The target is an excisionase from Bifidobacterium. Its site is a mostly helical surface, with hydrophobic and polar side chains bordered by loops that carry acidic residues.

Target sequence: MKDSNERPLPSDVPVEDTLTISEFLHSVHHPQEDMTRATIRFGQYAFNQYRKQYGRPPYTRRINGNGPVKVYLDPIEYIFLCSTYEQWRRRQQGKEHA

Starting minibinder, 84 residues: SSPWNQATRVFVRYVAQTGKAPPAAKRELEELWRRLDYALLREVLKKYIGMIDVEDFIAFWAEQEGVSREEARRRVEAFVARLN

Modelled complex:
Amino acid sequence: MKDSNERPLPSDVPVEDTLTISEFLHSVHHPQEDMTRATIRFGQYAFNQYRKQYGRPPYTRRINGNGPVKVYLDPIEYIFLCSTYEQWRRRQQGKEHA
Amino acid sequence: SSPWNQATRVFVRYVAQTGKAPPAAKRELEELWRRLDYALLREVLKKYIGMIDVEDFIAFWAEQEGVSREEARRRVEAFVARLN
Repeated sequence: MKDSNERPLPSDVPVEDTLTISEFLHSVHHPQEDMTRATIRFGQYAFNQYRKQYGRPPYTRRINGNGPVKVYLDPIEYIFLCSTYEQWRRRQQGKEHA
Repeated sequence: SSPWNQATRVFVRYVAQTGKAPPAAKRELEELWRRLDYALLREVLKKYIGMIDVEDFIAFWAEQEGVSREEARRRVEAFVARLN
């Protein structure tokens, strides 16, 4: 049986106190030409690392009826994203010569 | 997002990306997110903002946020003042 892993953002948390993976990647100046790939690949990596750490998925919200979209709390979960991004980047650098 | 959240994010990037803050800063910030402990966040920020090279942090802020060094200085000074 397949369970939903959706954890809706509590209604009392302002949208401006959250970050999507795309917003995070822009905030750390990830190269624009790689943004689409990184949103997918880093997004999945961060999701997996988050679940390993907390035993639960990150929050989600709907954007214009689309969703669920994973969101991370600003600023406390930004710390997690920064650390995880540095780990992911190091892994990417090892692969670029292949 | 709020000026406080933005200032906090810039500081977190400085700690995570530059290696110029004491190594304990990164470890303590990571412990906060592991516990989701907002109550200690202000104290950790106050502790470590006092242990970095302020002029280097101002330069980092200016580059990261795309503002003049004078504007970055004003913003860093406002951040430090609110921590006290």

All structures here are predicted, and each outcome reflects a computed assessment of the interface, not a measurement. Each design is made from and compared with the reference, the best design so far, which at first is the starting sequence. Mutations always refer to the binder.

## Positions 8 and 38

What does Thr8Tyr/Tyr38Phe do in helices 1 and 3?

The calculation strongly disfavors it. In the reference, binder Thr8 rests on target Pro75 and binder Tyr38 on target Ile76. The variant cannot be placed reliably, so crowding by the larger residue at 8 is only a possible explanation.

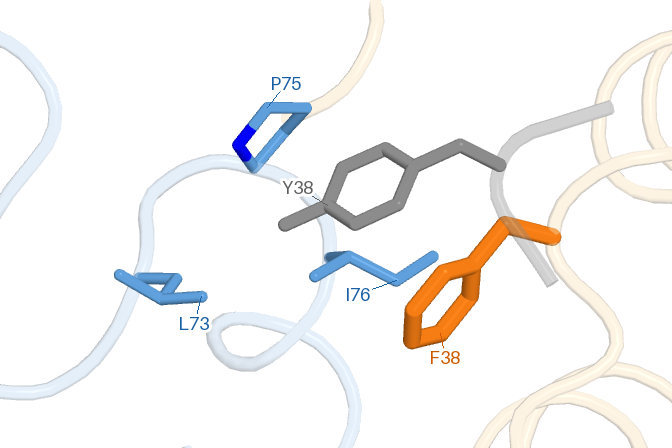
Tyr38Phe near target Pro75 and Ile76, with the old side chain gray, the new one orange and target residues blue. Dashes in these pictures mark polar contacts in a single prediction; a bond that most other predictions lack is treated as absent in the text.

## Positions 13 and 32

How does Arg13Ala/Leu32Ile fare?

It is strongly disfavored. Binder Arg13, in helix 1, lies against target Val28 and Tyr78 and hydrogen-bonds to the latter, while binder Leu32 only grazes target Ile76. Alanine lacks that reach and bonding group, a plausible cost, though the variant has no dependable pose to examine.

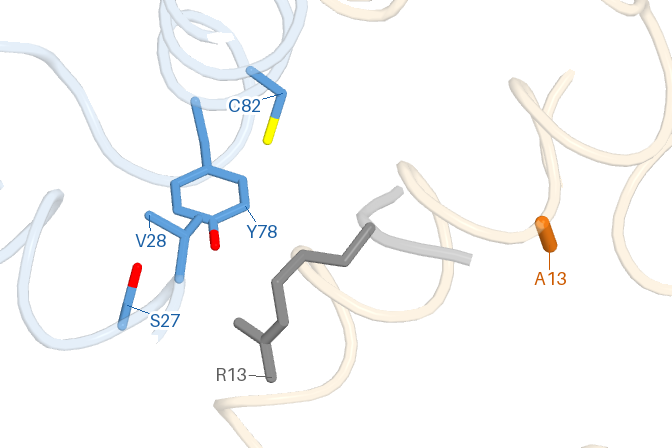
Arg13Ala, overlaid on the reference pose, near target Val28 and Tyr78.

## Positions 13 and 30

What happens with Arg13Tyr/Glu30Ser?

This pair is also heavily disfavored. Besides replacing the arginine, it shortens binder Glu30 in helix 2, which hydrogen-bonds to target Ser83. The predicted placement is uncertain, and either change could be responsible.

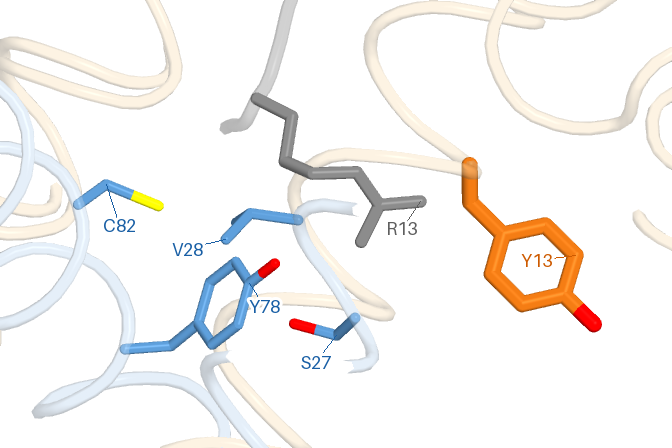
Arg13Tyr, overlaid on the reference pose, near target Val28 and Tyr78.

## Positions 13 and 38

And with Arg13Tyr/Tyr38Ile?

The calculation disfavors it, though less severely. The binder gives up both the arginine beside target Tyr78 and the ring on target Ile76. No trustworthy pose emerges to show what their replacements do.

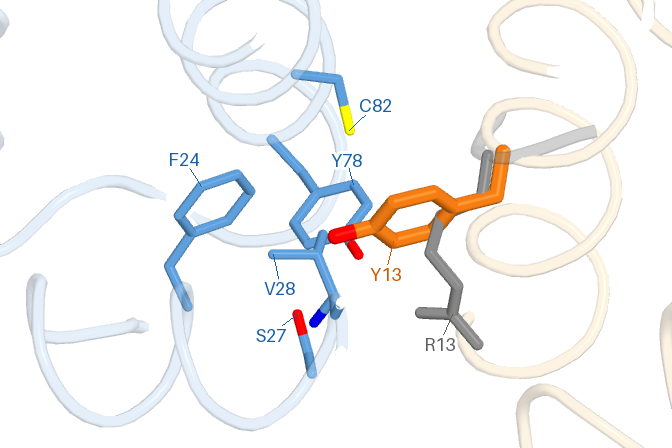
Arg13Tyr with target Phe24, Val28 and Tyr78.

## Positions 5 and 64

How does Asn5Lys/Gln64His, in helices 1 and 4, compare?

It is disfavored. Binder Asn5 hydrogen-bonds to target Asp17 and touches Asp74; lysine instead makes a salt bridge to Asp17 and bonds to the target's Glu16 backbone. Binder residue 64 keeps its backbone bond to target His29. Meanwhile, binder Arg13 leaves target Tyr78 for a bond to the Val28 backbone, which may offset the new charge pair.

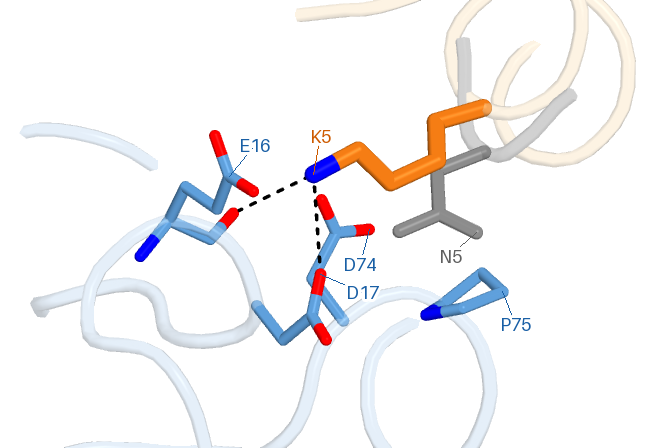
Asn5Lys beside target Glu16, Asp17 and Asp74.

## Positions 1 and 33

What is the effect of Ser1Lys/Trp33Leu?

The design is disfavored by the calculation. Binder Lys1 turns a glancing contact into a salt bridge with target Asp74 and bonds to the target backbone at Glu16 and Thr18. In helix 2, binder Leu33 retains tryptophan's contacts with target Tyr54, Ile79 and Phe80 but loses Gln53. These contacts do not clearly explain the decline.

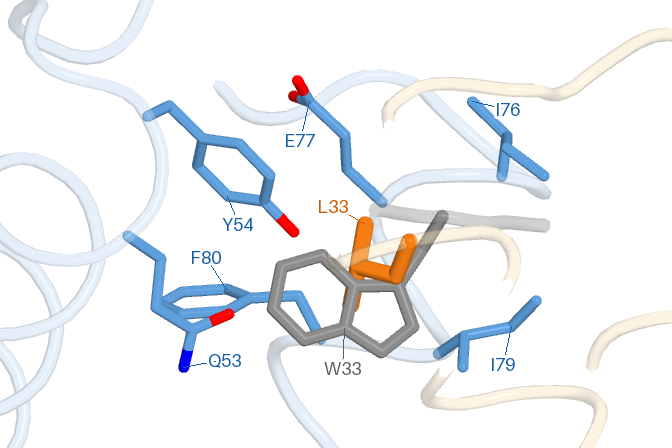
Trp33Leu among target Gln53, Tyr54, Ile79 and Phe80.

## Positions 8 and 33

Where does Thr8Phe/Trp33Leu stand?

It is strongly disfavored, with no reliable placement on the target. Binder Leu33 allows a defined pose in the previous design, so suspicion falls on an aromatic ring replacing threonine against target Pro75. That inference fits the Thr8Tyr design too, though neither isolates position 8.

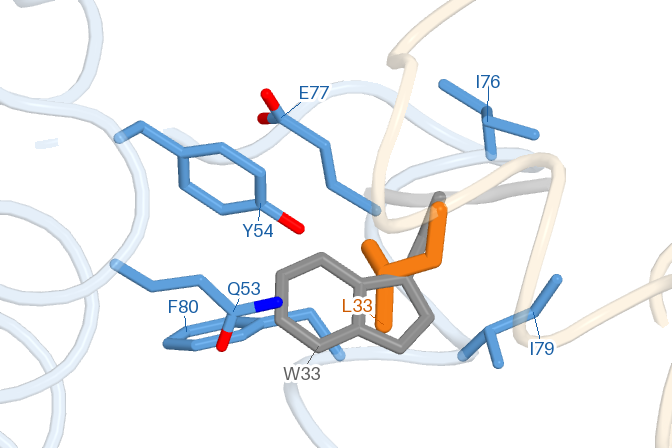
Trp33Leu with target Tyr54, Ile79 and Phe80.

## Positions 34 and 64

What comes of Arg34Tyr/Gln64Arg?

The calculation disfavors the pair. In the reference, binder Arg34 only brushes target Gln53 and Tyr54, and binder Gln64 uses its backbone to bond to target His29. The variant's pose is uncertain, and these modest side-chain roles leave the result unexplained.

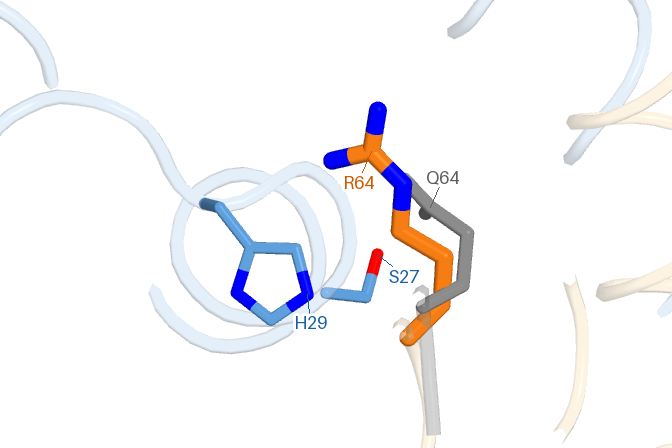
Gln64Arg near target Ser27 and His29.

## Positions 9 and 12

How does helix 1 respond to Arg9Val/Val12Leu?

The result is sharply disfavored. Binder Arg9 normally pairs with target Asp74 and leans on Tyr78, while binder Val12 nestles among target Tyr78, Ile79 and Cys82. Leucine may be too large there, but the variant yields no credible pose and the two effects cannot be separated.

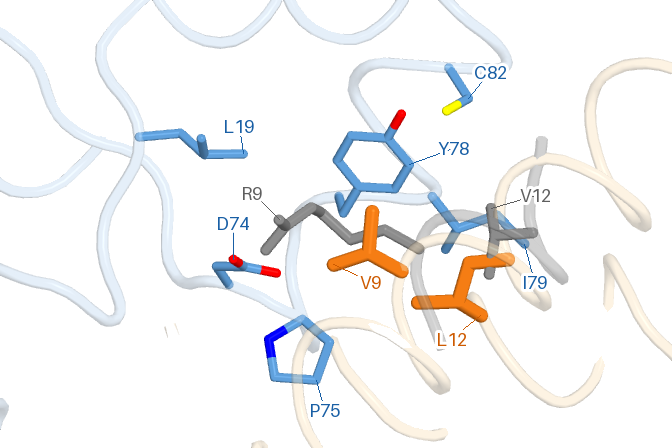
Val12Leu and Arg9Val facing target Asp74, Tyr78, Ile79 and Cys82.

## Position 33

What does Trp33Ser do alone?

It is strongly favored by the calculation and becomes the reference. Tryptophan spreads over target Gln53, Tyr54, Ile79 and Phe80. Serine keeps the Ile79 contact and the backbone bond to Tyr54, and adds hydrogen bonds to Tyr54 and the target backbone at Ile76 and Phe80. A small hydroxyl side chain apparently reaches polar groups within this hydrophobic patch that the bulky ring cannot use.

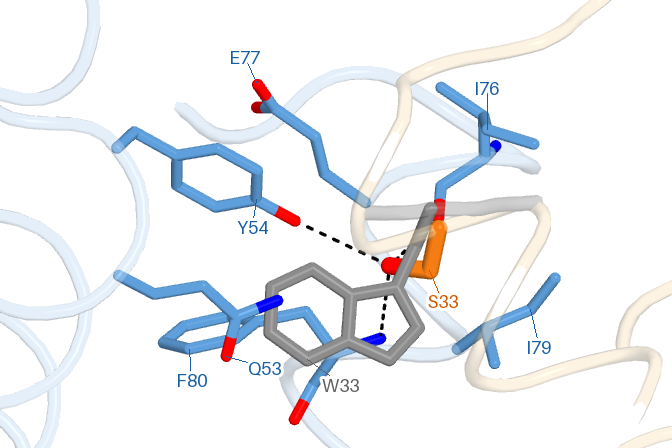
Trp33Ser among target Tyr54, Ile76, Ile79 and Phe80.

## Positions 32 and 38

With Ser33 in the binder, how does Leu32Met/Tyr38Leu fare?

The calculation strongly disfavors it. Binder residue 32 still skims target Ile76, and residue 38 still rests on it. Binder Arg13 loses contact with target Ser27, but that hardly accounts for so large a drop.

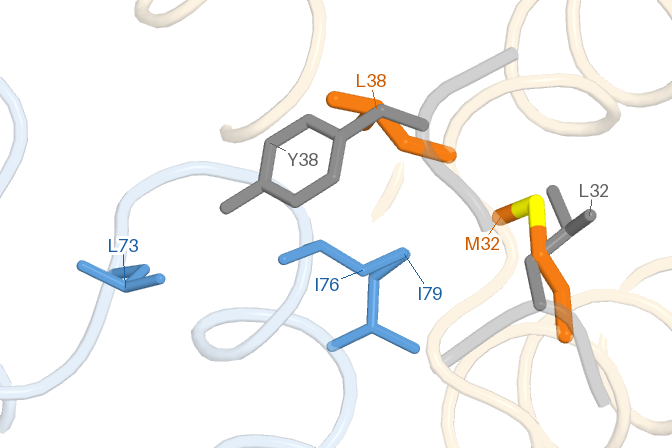
Tyr38Leu and Leu32Met around target Ile76 and Ile79.

## Positions 33 and 34

What follows from Ser33Trp/Arg34Trp?

This design is heavily disfavored. Binder Trp33 trades serine's hydrogen bonds for broad packing, and residue 34 shifts from target Gln53 to Tyr54. Binder Arg13 also loses its packing against target Ser27 and Val28, as does binder Leu36 against target Ile76. The outcome agrees with the preference for serine at 33, although residue 34 may contribute.

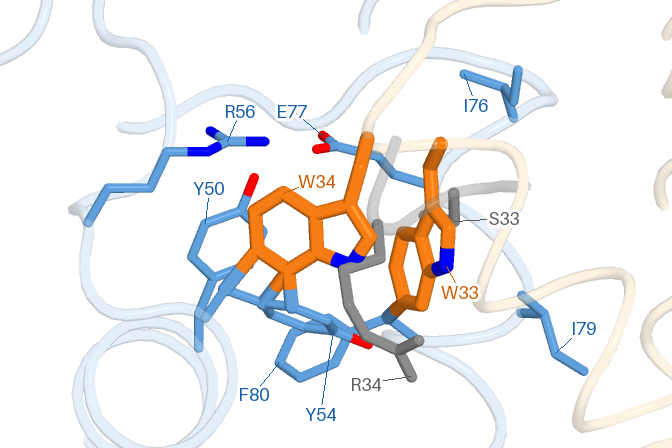
Ser33Trp and Arg34Trp near target Tyr54, Ile76 and Phe80, with the old binder overlaid on the new pose.

## Position 38

Does Tyr38Arg change anything?

The calculation is essentially indifferent, and tyrosine stays. Arginine lies against target Ile76 as the ring does, presumably using the hydrocarbon part of its side chain.

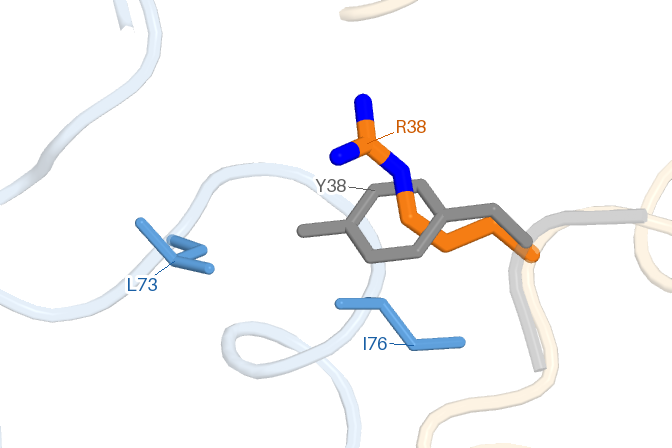
Tyr38Arg beside target Leu73 and Ile76.

## Positions 17 and 36

How does Gln17Tyr/Leu36Gln compare?

It is favored, and both mutations enter the reference. Binder Gln17 scarcely reaches target Val28, whereas tyrosine lies on target Cys82 and bonds to its backbone. In the loop after helix 2, binder Leu36 touches target Tyr54 and Ile76; glutamine contacts and hydrogen-bonds to Tyr54 and Glu77. Either set of polar contacts could explain the gain, which comes despite looser packing of binder Arg9 on target Asp74.

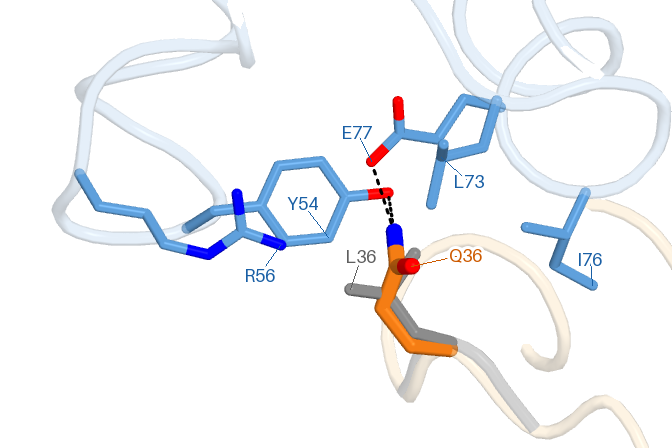
Leu36Gln with target Tyr54, Ile76 and Glu77.

## Positions 30 and 33

What about Glu30Tyr/Ser33Asn in helix 2?

It is neither favored nor disfavored, so the reference stands. Binder Tyr30 exchanges a hydrogen bond to target Ser83 for one to Glu86 and adds contact with Ile79. Binder Asn33 still bonds to target Tyr54 but not to the target backbone, and binder Gln36 loses its Tyr54 bond. Gains and losses may cancel.

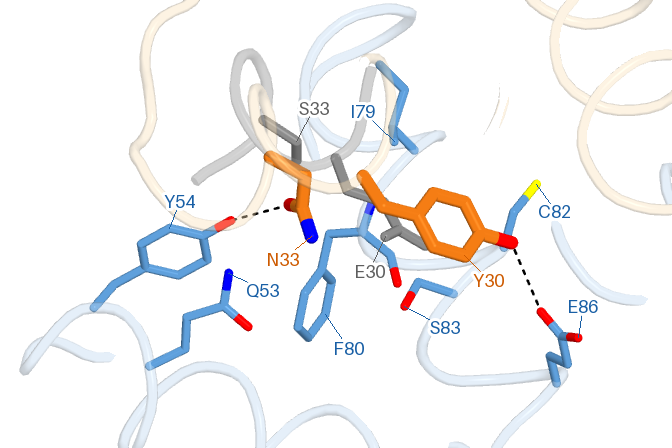
Ser33Asn and Glu30Tyr near target Tyr54, Ile79, Ser83 and Glu86.

## Positions 16 and 32

What is the effect of Ala16His/Leu32Ala?

The calculation favors it, making it the new reference. Binder Ala16, in helix 1, hardly meets the target, while histidine reaches target Cys82 and Ser83 and hydrogen-bonds to the serine. Binder residue 32 remains peripheral, but binder Leu41 now settles on target Ile76 and Ile79, perhaps because alanine leaves room. Binder Arg9 also regains its packing on target Asp74. Neither mutation can be credited alone.

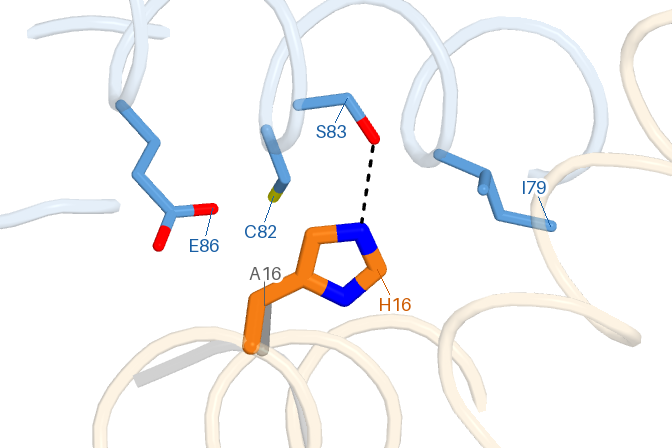
Ala16His beside target Cys82, Ser83 and Glu86.

## Positions 17 and 42

Where does Tyr17Gln/Arg42Lys stand?

It comes out about level and is not kept. Binder residue 17 gives up its contacts with target Cys82, and residue 42, in helix 3, has no lasting target contact in either form. This suggests that binder Gln36 matters more than Tyr17 in their joint gain.

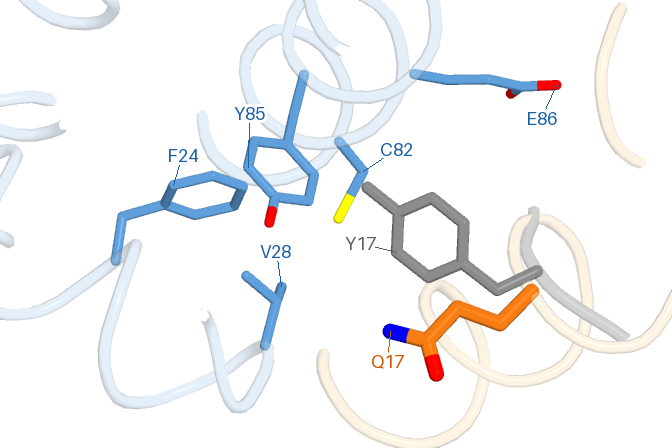
Tyr17Gln near target Val28 and Cys82.

## Position 9

What does the charge reversal Arg9Asp do?

It makes little difference to the calculation, and arginine is retained. The salt bridge to target Asp74 gives way to neighboring negative charges, and binder Ser33 loses its bond to the target's Phe80 backbone. Contact with target Tyr78 persists. The salt bridge seems to contribute little, although the contacts do not explain why like charges are tolerated.

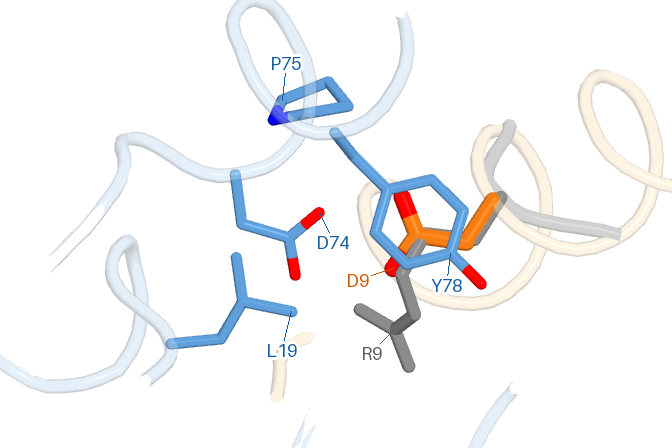
Arg9Asp beside target Asp74 and Tyr78.

## Position 38 again

How does Tyr38Gln fare?

The calculation has no clear preference, leaving the reference unchanged. Glutamine only grazes target Ile76, so the ring's packing appears dispensable here, possibly because binder Leu41 also covers that residue.

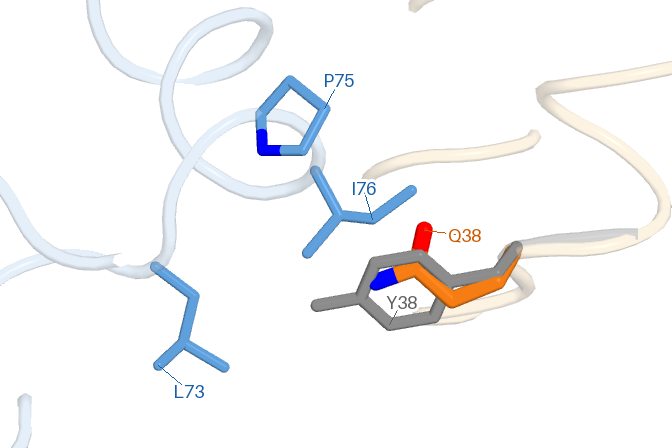
Tyr38Gln near target Leu73, Pro75 and Ile76.

## What the predictions favor

The best design carries Ala16His/Gln17Tyr/Leu32Ala/Trp33Ser/Leu36Gln. It is strongly favored over the start, and its interface is predicted with confidence.

Its sequence: SSPWNQATRVFVRYVHYTGKAPPAAKRELEEASRRQDYALLREVLKKYIGMIDVEDFIAFWAEQEGVSREEARRRVEAFVARLN

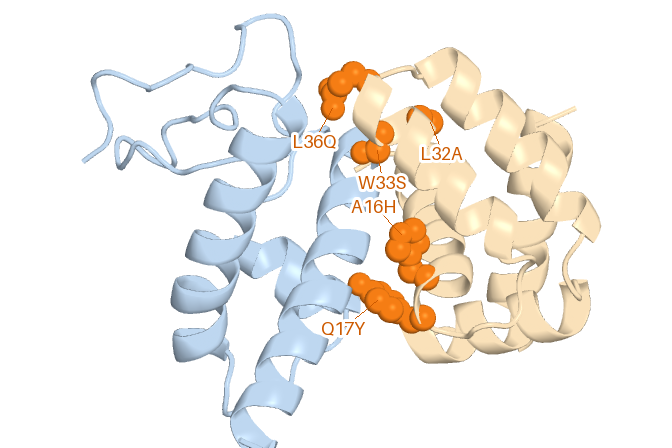
The final complex, with the target pale blue, the binder pale orange and side chains that differ from the start as orange spheres.

What does this target want from a binder?

The predictions favor compact packing along target Pro75, Ile76, Tyr78 and Ile79, supplied by binder Thr8, Val12, Leu29 and Leu41, with hydrogen bonds around it. The clearest preference is for small, polar serine over tryptophan at binder position 33. Binder Gln36, facing target Tyr54 and Glu77, and binder His16, facing target Ser83, each belong to a favored pair, the latter with a small residue at 32.

Binder positions 9, 17 and 38 tolerate some polar replacements. Aromatic rings at 8, replacement of Arg13, and the pairs Arg9Val/Val12Leu and Leu32Met/Tyr38Leu are best avoided, although all of these cautions rest on designs with two mutations.